The target is a UPF0033 domain-containing protein from Methanomicrobiales.

Target sequence: MHADRYVDCKGSFCQAPMFMLKDGMDPLERGSILKVDVDAEATKEDVKVWAKRMGHEVVETEKASGVTTFYIRKAGT

Starting nanobody, numbered sequentially along the chain: EVQLVESGGGLVQTGDSLRLSCAASGSDLSDTSTAWFRQAPGKQRELVARVKSDGDTDYADFAKVRFTISRDTAKQTVYLQMSSLRPEDTAVYYCAVMHSNKLYWGQGTQVTVSS

Every structure and every verdict on binding here comes from computation, not experiment.

True or false: the Ser33Val design would outperform the starting nanobody in binding the target?

False, it is predicted to underperform badly. Ser33, in the binder's CDR1 loop, hydrogen-bonds to target Asp23. Valine has no hydroxyl to offer that carboxylate, which may explain why the mutant has no reliably modelled position on the target. The starting nanobody remains the incumbent, the design on which the next mutation is made.

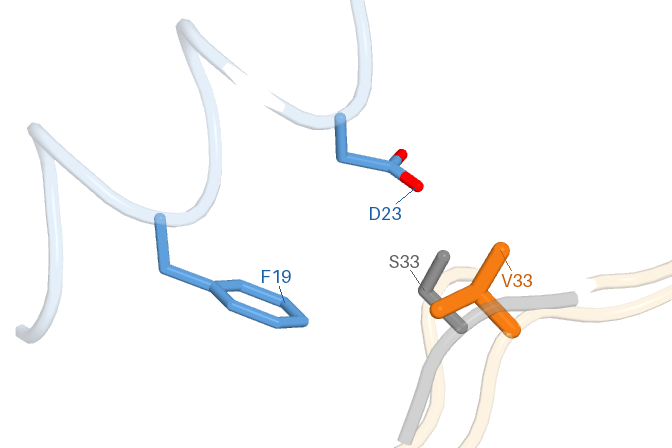
Ser33Val is shown with the old side chain in gray, the new one in orange, and target Phe19 and Asp23 in blue. Dashes in these pictures mark polar contacts in a single prediction; some don't hold up in repeat predictions, and the text doesn't count them.

Is Lys102Asn likely to make the binder stickier toward the target?

No, the prediction is far less sticky. Lys102, in the binder's CDR3, lies against target Asp8 and forms a salt bridge with it. Asparagine is shorter and neutral, so it probably lacks both the reach and the charge for that pairing. No convincing complex emerges.

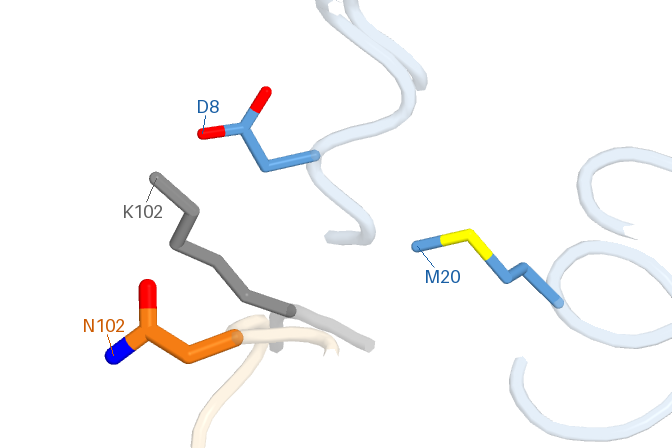
Lys102Asn is overlaid on the earlier design's pose beside target Asp8 and Met20.

How does Leu103Ile change binding to the target?

It sharply erodes predicted binding. Leu103, in CDR3, rests on a hydrophobic patch formed by target Ala16, Phe19 and Met20. Isoleucine is just as greasy but branches closer to the backbone, so shape may be the issue, though the mutant's placement is too uncertain to tell.

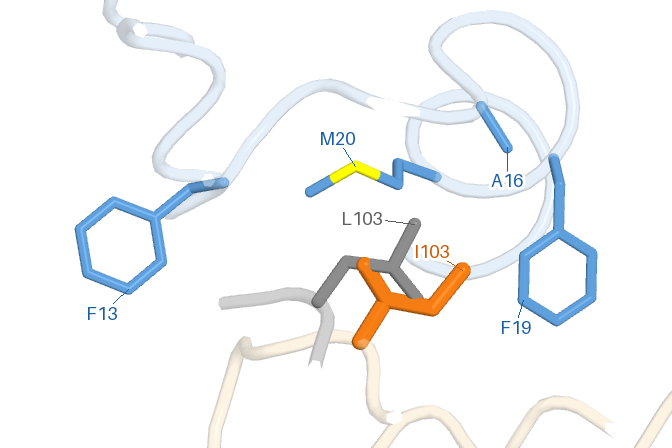
Leu103Ile appears with target Phe13, Ala16, Phe19 and Met20.

Is it true that Met98Gln would leave binding unaffected?

No, computed binding drops steeply. The binder's Met98, also in CDR3, lies across target Phe19, Met20 and Asp23. Glutamine has a similar length, but its polar amide is presumably costly to bury against the hydrophobic part of that surface. The design settles into no dependable binding mode.

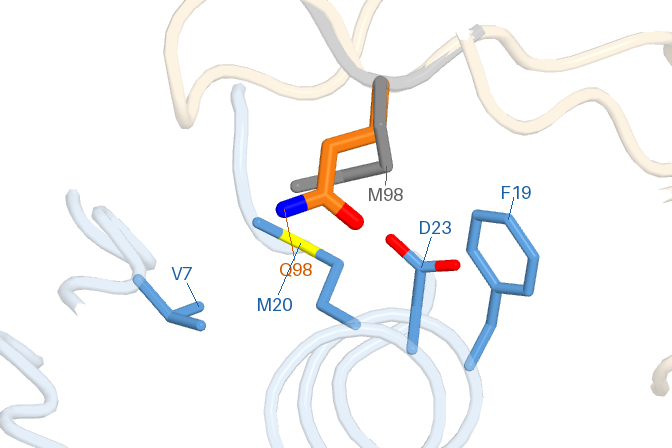
Met98Gln is shown among target Val7, Phe19, Met20 and Asp23.

Does the Arg50Lys design outperform the incumbent at binding?

No, it is predicted to fall far short. Arg50, in CDR2, leans on target Phe19 and Lys22 and forms a salt bridge with target Asp26. Lysine keeps the charge, yet the complex becomes uncertain, suggesting that arginine's reach or its flat guanidinium group matters.

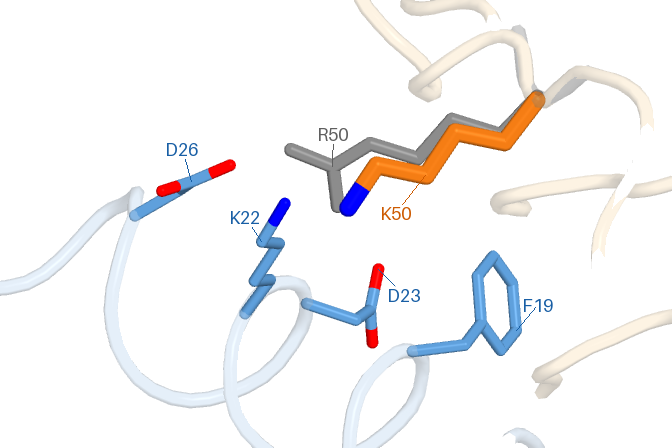
Arg50Lys is laid onto the earlier pose with target Phe19, Lys22, Asp23 and Asp26.

Could you assess whether Arg50Ser makes this a better or a worse binder?

A much worse binder, by prediction. Serine is probably too small to cover target Phe19 and Lys22 as the arginine does, and it offers no charge to target Asp26. How this design would sit on the target is unresolved.

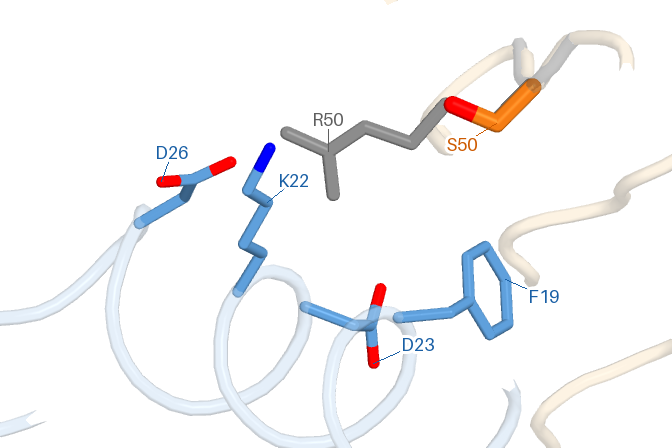
Arg50Ser is superimposed on the earlier pose near target Phe19, Lys22, Asp23 and Asp26.

True or false: the Lys52Gly design would outperform the incumbent?

True, it is predicted to bind better. Lys52, in CDR2, forms a salt bridge with target Asp26, whereas glycine makes no lasting contact. Elsewhere, binder Ser33 now packs against target Asp23. Removing the long side chain may let the neighboring loop settle closer, which would be worth more than the lost charge pair. Lys52Gly is carried forward as the new incumbent.

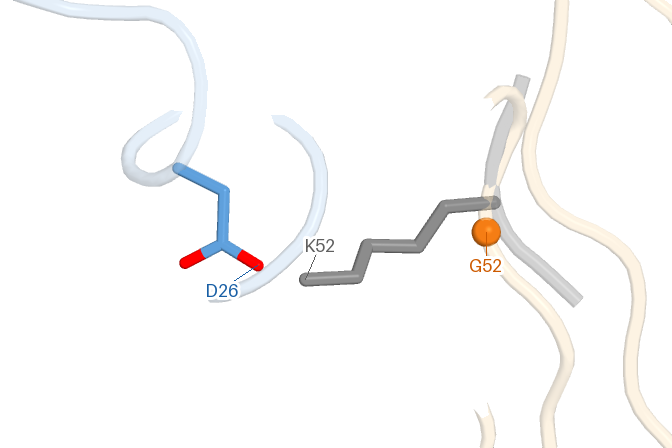
Lys52Gly is shown opposite target Asp26.

With Gly52 in place, is Leu103Ile likely to make the binder stickier?

No, it is again predicted to be far less sticky. Isoleucine keeps leucine's contacts with target Phe19 and Met20 but loses Ala16. The binder's framework also lets go in places: Phe37 leaves target Gln15, Gln44 leaves target Cys14, and Leu47 loses its backbone hydrogen bond to target Gln15. Leucine's shape seems to fit this patch better.

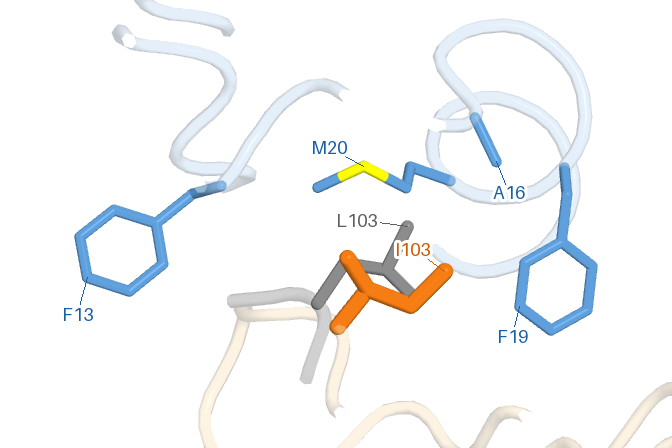
Leu103Ile is drawn against target Phe13, Ala16, Phe19 and Met20.

Briefly, what does Met98Lys do to binding?

It erodes modelled binding severely, leaving no trustworthy picture of the complex. Lysine could in principle pair with target Asp23, but methionine also touches target Phe19 and Met20. A charged tip is probably unwelcome beside those nonpolar side chains.

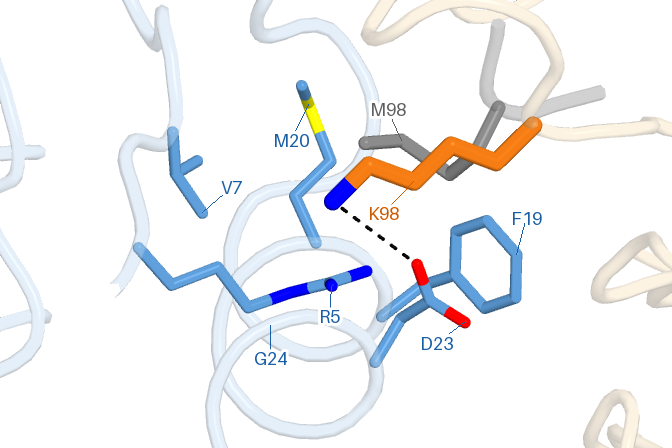
Met98Lys appears with target residues including Val7, Phe19, Met20 and Asp23.

Is it true that Lys102His would leave binding unaffected?

No, binding is expected to drop a long way. In this incumbent, Lys102 simply packs against target Asp8. Histidine keeps that contact, adds a hydrogen bond to it and reaches target Phe13, while the framework's contacts with target Cys14 and Gln15 disappear. The local gains do not explain the drop, although exchanging a positive charge for a mostly neutral ring beside an aspartate might.

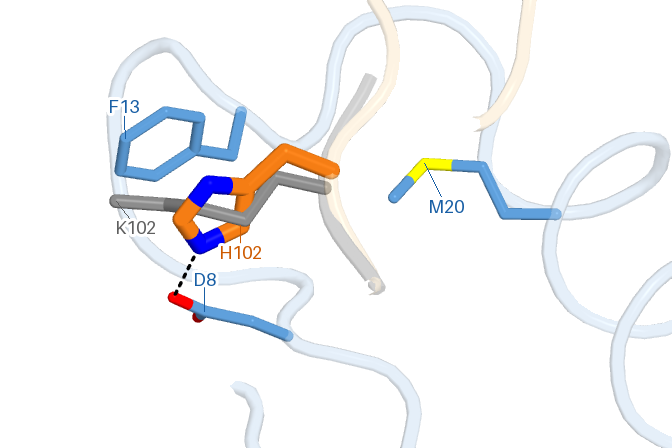
Lys102His is shown with target Asp8, Phe13 and Met20.

Does the Thr34Ser design outperform the incumbent at binding?

No, the two are predicted to perform alike. Thr34, in CDR1, only grazes target Phe19, and serine does the same. The methyl group that distinguishes them appears to contribute little, and the incumbent keeps its threonine.

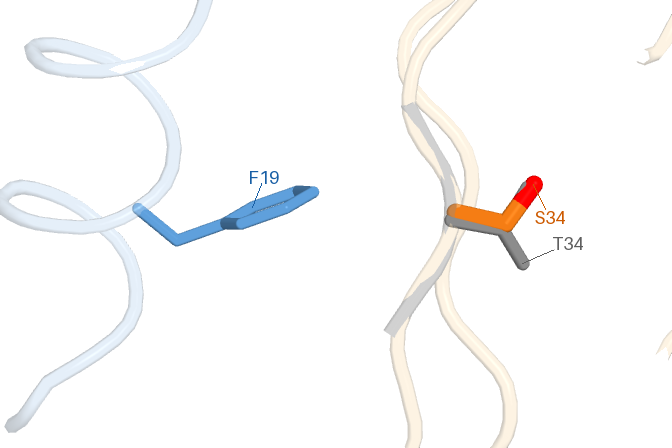
Thr34Ser is drawn near target Phe19.

Would you judge Leu103Asp to give a better or a worse binder?

A far worse one in the prediction, with no credible bound arrangement. The mutation puts a carboxylate where leucine covers target Ala16, Phe19 and Met20. That patch offers no charged partner, so stripping water from the aspartate probably brings little in return.

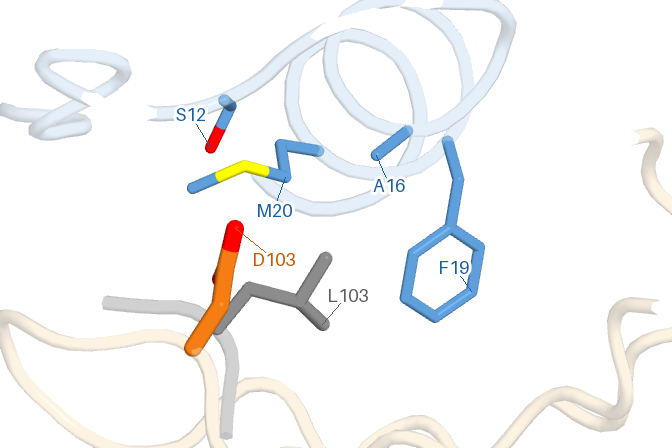
Leu103Asp is overlaid on the earlier pose with target Ser12, Ala16, Phe19 and Met20.

True or false: the Asn101Gly design would outperform the incumbent?

True, its computed binding is better. Asn101, in CDR3, touches target Tyr6 and makes a backbone-to-backbone hydrogen bond with target Asp8. Glycine gives up the tyrosine contact but keeps the hydrogen bond, which needs no side chain. Its flexibility may help the loop lie along the target's strand, though the contacts alone do not explain the gain. Asn101Gly joins Lys52Gly in the incumbent.

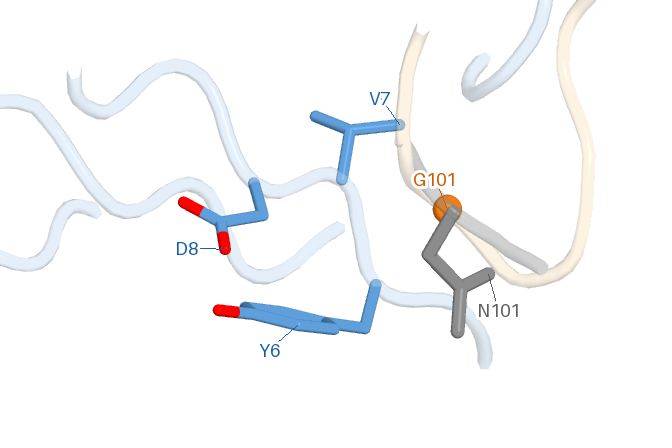
Asn101Gly is shown alongside target Tyr6, Val7 and Asp8.

Is Asp58Tyr likely to make the binder stickier?

No, it is expected to be much less sticky. In the incumbent, Asp58 of CDR2 forms a salt bridge with target Lys22. Tyrosine removes the negative charge and adds a bulky ring. Either could be why the design cannot be placed on the target with any assurance.

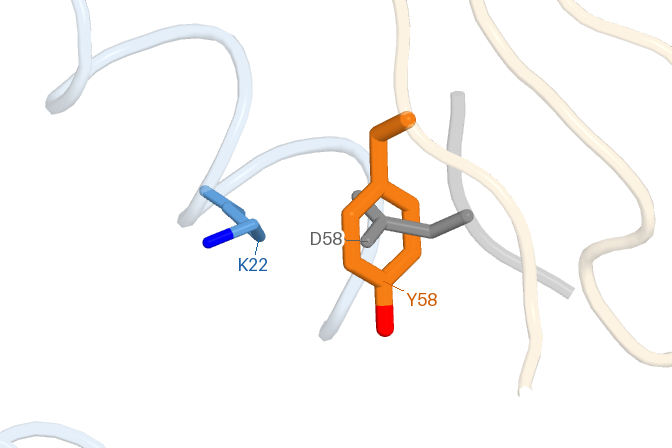
Asp58Tyr appears beside target Lys22.

In short, how does Arg50Tyr change binding?

It erodes predicted binding heavily. The binder's Arg50 now lacks its salt bridge to target Asp26 and sits near the like charge of target Lys22, but still packs against that lysine and target Phe19. Tyrosine would remove the repulsion, yet it yields no well-defined complex. Together with the lysine and serine results, this suggests that arginine's particular shape matters here.

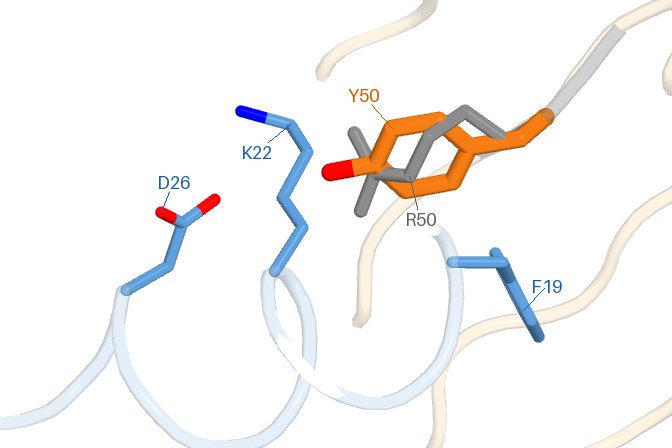
Arg50Tyr is laid onto the earlier pose beside target Phe19, Lys22 and Asp26.

Is it true that Met98Trp would leave binding unaffected?

No, modelled binding falls drastically, and the bound geometry becomes unclear. Tryptophan is hydrophobic, but its rigid rings are probably too large for the space that flexible methionine fills against target Phe19, Met20 and Asp23. Size appears to count at this position as well as polarity.

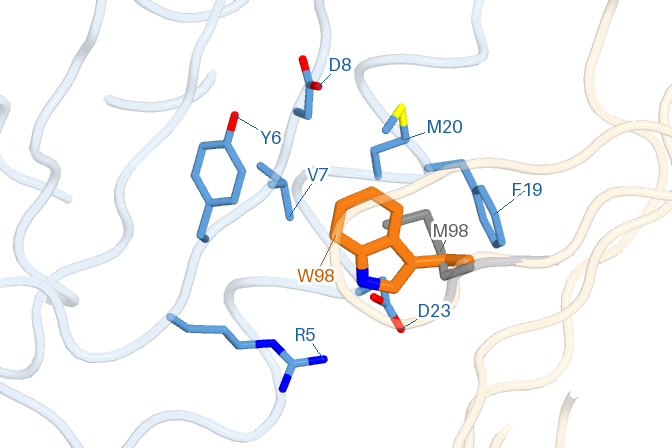
Met98Trp is superimposed on the earlier pose among target residues including Val7, Phe19, Met20 and Asp23.

Does the Lys102Arg design outperform the incumbent at binding?

Yes, it is predicted to outperform it. In the incumbent, Lys102 only brushes target Asp8 and Met20. Arginine packs against target Asp8 and Phe13 and restores the salt bridge to Asp8, plausibly because it combines long reach with the full positive charge that asparagine and histidine lack. Binder Trp105 also gains a contact with target Gln15.

Binder Phe37, Gln44 and Leu47 lose their hold on target Cys14 and Gln15, just as with Leu103Ile and Lys102His, so that loss alone is unlikely to explain those earlier drops. Lys102Arg is kept.

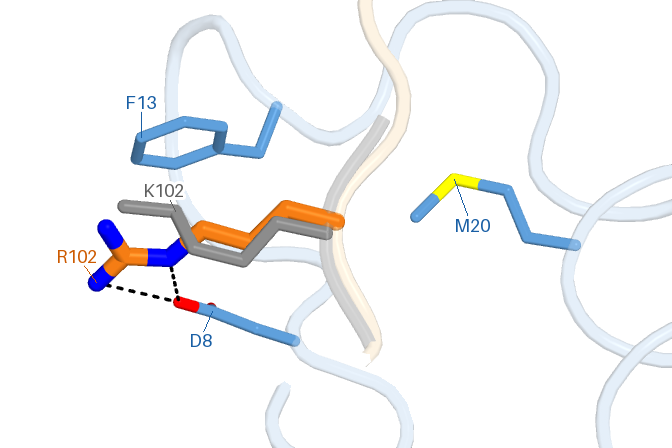
Lys102Arg is shown with target Asp8, Phe13 and Met20.

Which design comes out best overall?

It is Lys52Gly/Asn101Gly/Lys102Arg, which has a confidently modelled interface and is predicted to bind far better than the starting nanobody.

Its sequence: EVQLVESGGGLVQTGDSLRLSCAASGSDLSDTSTAWFRQAPGKQRELVARVGSDGDTDYADFAKVRFTISRDTAKQTVYLQMSSLRPEDTAVYYCAVMHSGRLYWGQGTQVTVSS

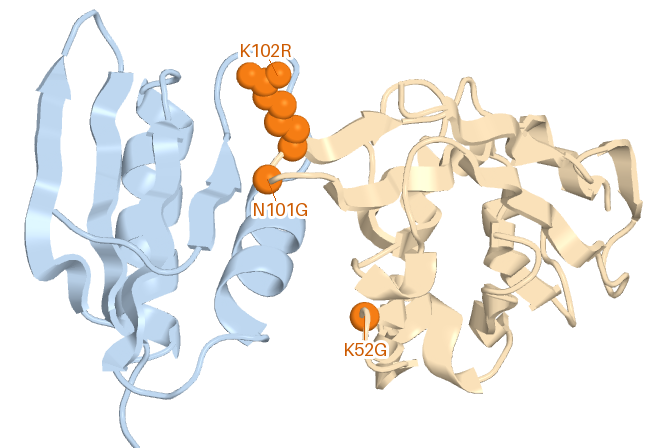
The whole final complex shows the target in pale blue and the binder in pale orange, with Lys52Gly/Asn101Gly/Lys102Arg as orange spheres.

So what does this target want from a binder?

The predictions favor a closely fitted hydrophobic cover over target Ala16, Phe19 and Met20. Methionine at binder position 98 and leucine at 103 supply it, supported by Ala35, Phe37 and Trp105, which are untested by mutation. Around that core, they favor a small hydrogen-bond donor at 33 for target Asp23, arginine at 50 against target Phe19 and Lys22, an acidic residue at 58 for target Lys22, and arginine at 102 for target Asp8 and Phe13. Glycine is preferred to the original residues at 52, where the salt bridge is dispensable, and at 101, where the backbone makes the contact.

They disfavor polar, charged or oversized side chains at 98, altered branching or negative charge at 103, and giving up the hydroxyl at 33 or the charges at 58 and 102. Even swaps that look conservative, such as Leu103Ile and Arg50Lys, carry a large predicted cost.